A surface that mixes hydrophobic side chains with acidic ones asks a binder to cover the greasy parts without stranding the charges away from water or a polar partner. That was the problem at this site on a carrier domain-containing protein from Novosphingobium.

Target sequence: MDNAVSSPDLALREVLDAVLALGTARLAALGTDSPLFGAIPELDSMAIATLFGAIEERFDLFLDDDAISAETLETYGTLLDFVRAQCGC

Starting antibody Fv: VH: QITLKESGPTLVKPTQTLTLTCTFSGFSSFRNRIEVSWIRQPPGKALEWLASILNFNFSYNNPSLKSRLTVTKDTSKNQVVLTMTNMDPVDTATYYCARSELNEEIRESIDIWGQGTLVTVSS VL: DIQMTQSPSSLSTSVGDRVTITCRASQDISNYLAWYQQKPGKAPKLLIYAASSLQSGVASRFSGSGSGTDFTFTISSLQPEDVATYFCQQTFGIFWTFGQGTKLEIK

Computed backbone of the complex, before any changes:
């Protein structure tokens, strides 16, 4: 079986858990339409800033200021789509 | 040393769009863990948070104002811009821009305020 | 939406008196509460952050206490320069809200 590179979905879930400490059950429950911004109390403005930095580190990205919009954090699906677009993965 | 200054029109007619600019100095980049916010205060009334903008141009608005607000930044000019549509006399207030550090110790308290600019909405 | 209810709305007392102002949050906000002083025609000034921590350069007669939903701001001995309006603010939620303010005067 292939080696250590996690799918973008798995890698993003790991980043979210590291920043938000949601726990296994809540993390697994995130689906494509699961709302993020305004729906997860742990996702405050400090956590949002930390999250994008952690995404840069985990996916080896340098995000331009203009790459991110309010829509980026609307749902888990929109965040995953953003990550896939940035890393081509 | 770190300063914020609001600029824009002081008189706006009902239905017009207000555009205010916050210019900051004493820090050269918006890339640090800071949050810039717009807050207003009608004469003699409570402060009301309007909107905030973070690193990476991520912004969010007070839901009570629905889609009337847009906040953008221009890092090259050290500016944050507030746009507020469909102004009404009840929107007459002093408008402040403000800065918070995103730091667990200070719990995102606002440590730097601009001087404020009074905007009157009147025919 | 987290509502902040501040009391009293105004207070008149004498120099040297102890002043107590309260804020109540509509839900548990832990210690994500700040207190500001605002003098007429001026922007607010941060006095207390994290419910009880004194901001640098702020006089030690100012203090804050509380956690959860009930918070208290105290001036241990009122000075003439403390005439101002005082506001609490929650920073627990992503959508910040302020108390309506307490106007403090000297009789």

Every structure and outcome described here was computed, not measured. Antibody residues are marked VH or VL and numbered sequentially along each chain; unmarked residues belong to the target. Each round tested a substitution against the working design, the best one so far.

Round 1 changed VL Ile94 to Leu in CDR-L3, where the isoleucine lay against Phe37 and Asp44. Predicted binding went up sharply, and the substitution was kept. Leucine held both contacts and added Ser45, so moving the branch farther from the backbone probably improved the fit.

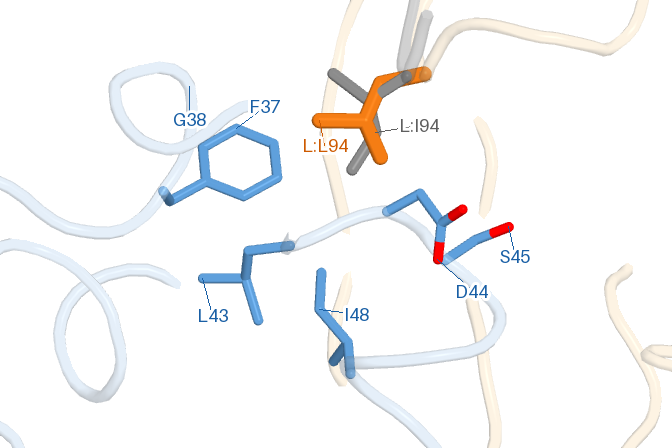
VL Ile94 to Leu near Phe37, Asp44 and Ser45, with the old side chain gray, the new one orange and target residues blue. Throughout, dashed lines are the polar contacts of just the one model drawn; only those that persist from model to model count as bonds in the text.

Round 2 changed VL Leu94 to Trp, replacing the side chain that touched Phe37, Asp44 and Ser45. Modelling suggested that this greatly hindered recognition, and leucine stayed. The variant could not be placed reliably on the target, so crowding by the large indole is only a guess.

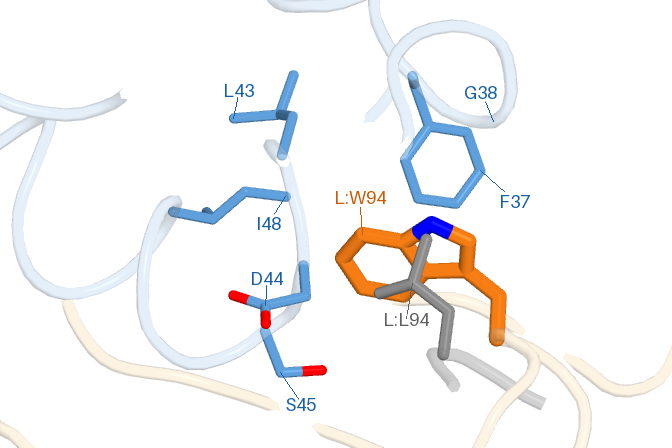
VL Leu94 to Trp near Phe37, Asp44 and Ser45.

Round 3 changed VH Phe30 to Tyr in CDR-H1, where the ring rested on Asp65. With tyrosine in place, predicted binding rose, and it joined the working design. It still rested on Asp65 but also hydrogen-bonded to the backbone of Leu63, Asp64 and Asp65, suggesting that the added hydroxyl had found polar partners.

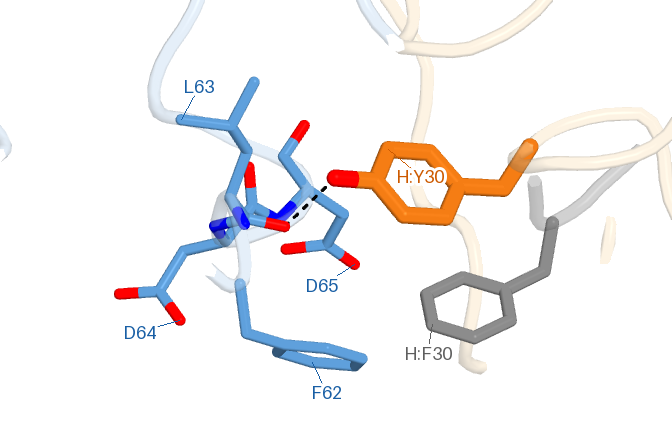
VH Phe30 to Tyr beside Leu63, Asp64 and Asp65.

Round 4 changed VH Asn57 to Asp in CDR-H2, where the asparagine hydrogen-bonded to the Asp65 backbone. The variant was predicted to bind more weakly than the working design and was dropped. That bond disappeared, and the new carboxylate sat close to Asp65, which probably repelled it.

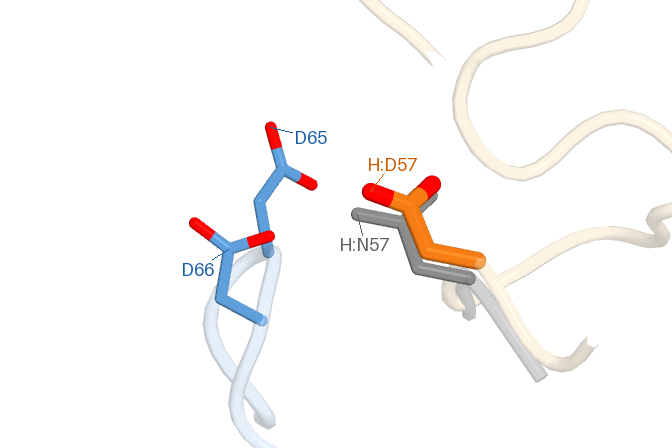
VH Asn57 to Asp near Asp65 and Asp66.

Round 5 revisited that partner of the Asp65 backbone, changing VH Asn57 to Leu. Modelled with the target, the variant seemed about equal as a binder, so asparagine remained. Leucine touched Phe52, Leu63 and Ile68, and its backbone bonded to that of Ile68. These gains may have been offset by lost hydrogen bonds, including those from VH Arg31 and VH Arg33.

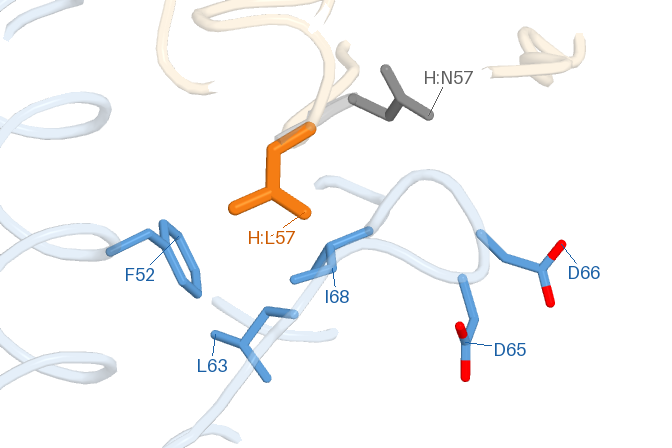
VH Asn57 to Leu near Phe52, Leu63, Asp65 and Ile68.

Round 6 changed VH Phe56 to Val in CDR-H2, where the ring nestled among Phe52, Gly53, Glu56, Leu63 and Ile68. The prediction classed this as strongly affinity-reducing, and it was discarded. Valine reached only Ile68 and was probably too short to fill the space.

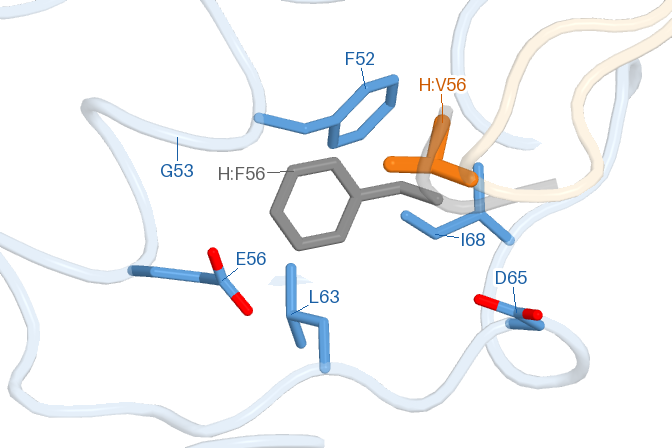
VH Phe56 to Val among Phe52, Glu56, Leu63 and Ile68.

Round 7 changed VH Arg33 to Tyr in CDR-H1, replacing a hydrogen-bond partner of Thr50. Predicted binding was essentially flat, and arginine was retained. Tyrosine leaned on Ala49 and Thr50, apparently trading a polar contact for packing of similar value.

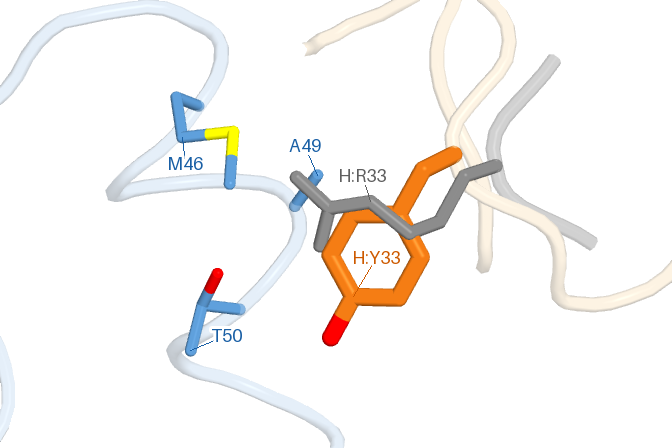
VH Arg33 to Tyr near Met46, Ala49 and Thr50.

Round 8 changed VH Tyr30 to Ile, where the tyrosine touched Asp65 and bonded to the backbone from Leu63 to Asp65. The model suggested much poorer recognition, so tyrosine stayed. Isoleucine made no lasting contact, probably because it had neither the ring's reach nor a hydroxyl.

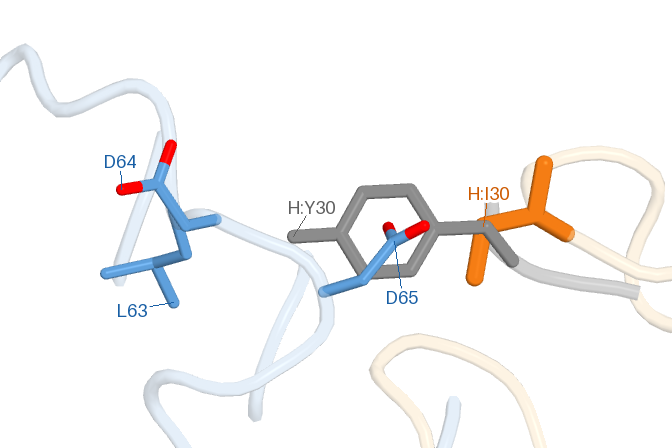
VH Tyr30 to Ile beside Leu63, Asp64 and Asp65.

Round 9 changed VH Phe56 to Pro, again replacing the ring amid Phe52, Gly53, Glu56, Leu63 and Ile68. With proline in place, predicted binding fell steeply, and the variant was set aside. Proline had no consistent contact with the target, and the antibody shifted position. Besides removing the aromatic ring, it may have distorted the loop by constraining the backbone.

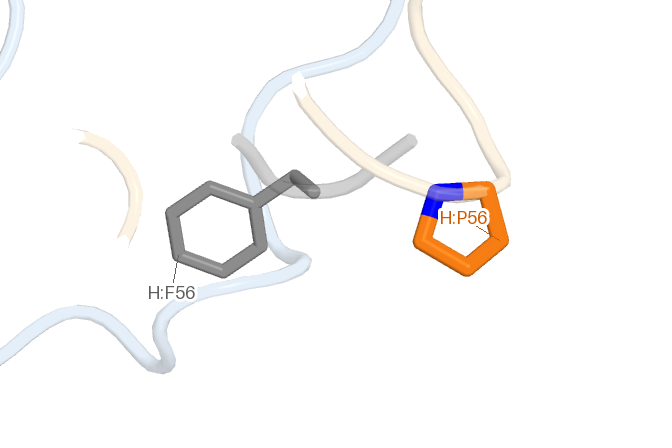
VH Phe56 to Pro, with the earlier binder superimposed on the new pose.

Round 10 changed VH Arg31 to Leu in CDR-H1. The arginine formed a salt bridge with Glu56, lay against Phe62 and bonded to the Leu63 backbone. Against the working design, the variant was predicted to bind far more weakly and was rejected. Leucine kept none of these contacts, suggesting that this position needed length and positive charge.

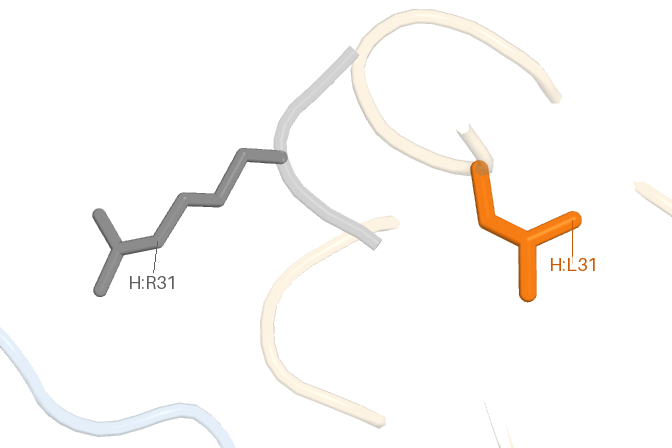
VH Arg31 to Leu, with the earlier binder superimposed on the new pose.

Round 11 changed VH Phe56 to Tyr, at the ring contacting Phe52, Gly53, Glu56, Leu63 and Ile68. In the modelled complex this seemed a stronger binder, and it became the working design. Tyrosine preserved all that packing and added a hydrogen bond to Glu56, the likely source of the gain.

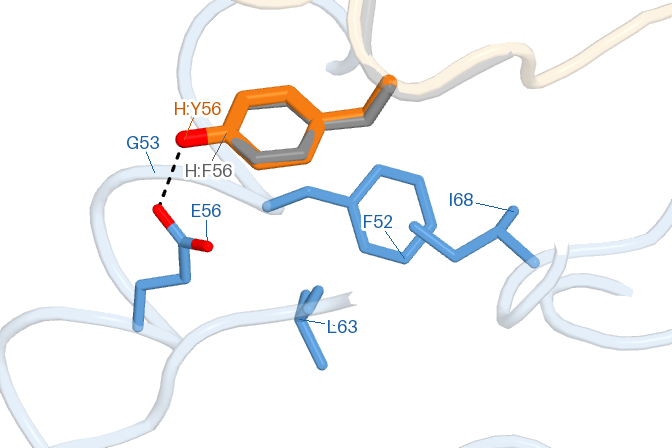
VH Phe56 to Tyr among Phe52, Glu56, Leu63 and Ile68.

Round 12 changed VH Glu108 to Met in CDR-H3, where glutamate hydrogen-bonded to Ser45 and touched Met46. The substitution was computed to be affinity-reducing and was not kept. Methionine still touched Met46 but lost the Ser45 bond, so a good hydrogen-bond acceptor probably mattered here.

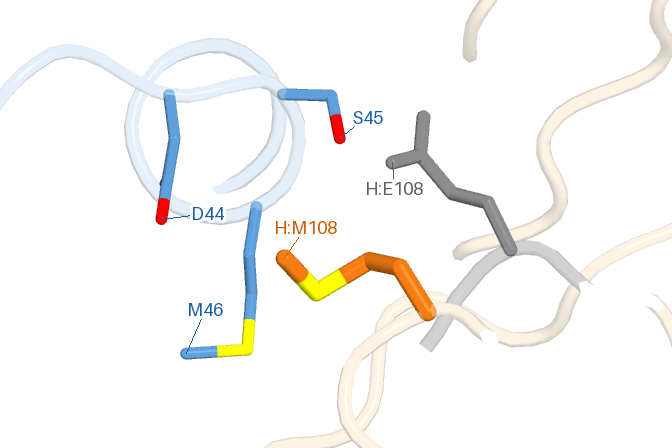
VH Glu108 to Met near Asp44, Ser45 and Met46.

Round 13 changed VH Tyr60 to Gln in CDR-H2, where the ring met Phe37. Predicted binding went down sharply, and tyrosine was retained. Glutamine also met Phe37, so that contact alone did not explain the drop. An amide may have packed less well than a ring, and VH Tyr30 and VH Arg33 also lost bonds to the target backbone.

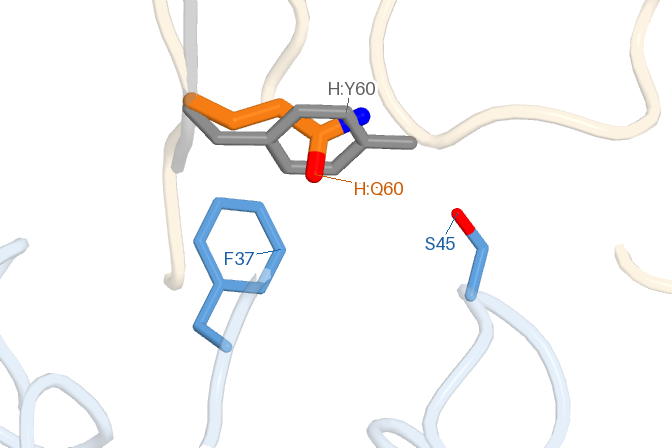
VH Tyr60 to Gln near Phe37 and Ser45.

Round 14 changed VH Phe58 to Met in CDR-H2, where the ring sat among Phe37, Ile48, Phe52, Ile68, Ala70 and Leu73. Modelling indicated severely hindered recognition, and phenylalanine stayed. Methionine lost Phe52 and Ala70 while keeping the rest, suggesting that a flexible chain filled this hydrophobic pocket less fully than a broad ring.

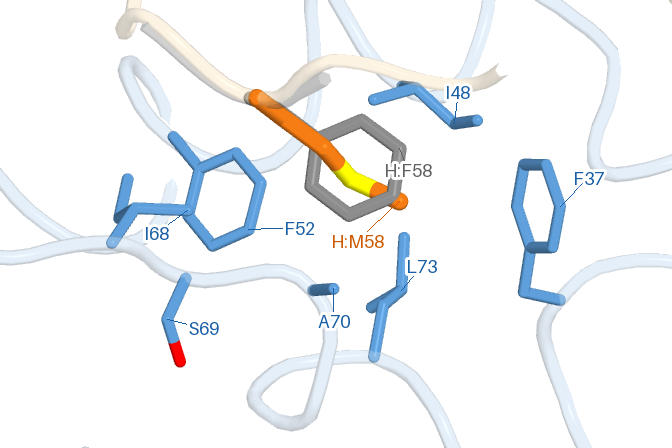
VH Phe58 to Met among Phe37, Ile48, Phe52, Ile68, Ala70 and Leu73.

Round 15 changed VH Asn57 to Arg, replacing the residue bonded to the Asp65 backbone. With arginine in place, predicted binding fell a long way, so asparagine remained. Arginine lay against Asp65 and formed a salt bridge with it, but the original backbone bond vanished, as did those from VH Tyr30 to Leu63 and Asp64. The charge pair may have cost more in disruption than it returned.

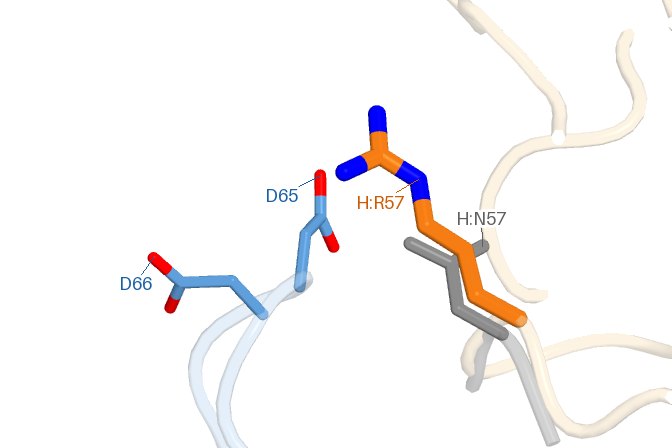
VH Asn57 to Arg near Asp65 and Asp66.

Round 16 changed VH Leu102 to Val in CDR-H3, where leucine touched Met46 and Ala49. The variant and the working design were predicted to bind about equally, and leucine was kept. Valine reached both residues too, so the smaller side chain apparently sufficed.

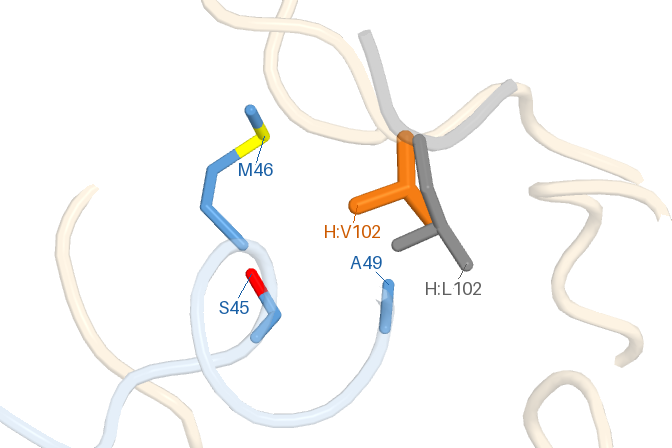
VH Leu102 to Val near Ser45, Met46 and Ala49.

The best design overall combined VL Ile94 to Leu, VH Phe30 to Tyr and VH Phe56 to Tyr. It was predicted to bind far better than the starting antibody, with a confidently modelled interface.

Final design: VH: QITLKESGPTLVKPTQTLTLTCTFSGFSSYRNRIEVSWIRQPPGKALEWLASILNYNFSYNNPSLKSRLTVTKDTSKNQVVLTMTNMDPVDTATYYCARSELNEEIRESIDIWGQGTLVTVSS VL: DIQMTQSPSSLSTSVGDRVTITCRASQDISNYLAWYQQKPGKAPKLLIYAASSLQSGVASRFSGSGSGTDFTFTISSLQPEDVATYFCQQTFGLFWTFGQGTKLEIK

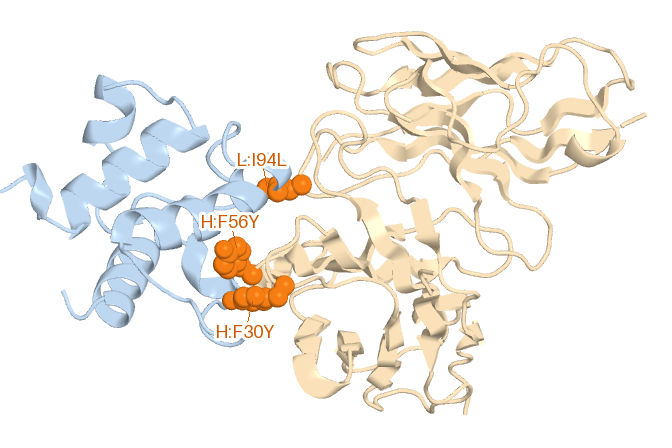
The final complex, with the target pale blue, the binder pale orange and the substituted side chains as orange spheres.

For this target, the predictions favored an aromatic core in CDR-H2: VH Phe58 in the hydrophobic pocket, VH Tyr60 against Phe37, and VH Tyr56 packing around Phe52 while bonding to Glu56. At both VH 30 and VH 56, tyrosine improved on phenylalanine where its hydroxyl could reach a polar partner. VL 94 did best with leucine, ahead of β-branched isoleucine and bulky tryptophan.

Around that core, they favored specific polar contacts: VH Arg31 with Glu56, VH Glu108 with Ser45, and VH Tyr30 with the backbone of Leu63 and Asp64. VH 57 accepted neutral asparagine or leucine, VH 33 arginine or tyrosine, and VH 102 leucine or valine. The predictions argued against replacing the interface rings with nonaromatic side chains, making VH 31 or VH 108 hydrophobic, or placing either charge at VH 57, even one complementary to nearby Asp65.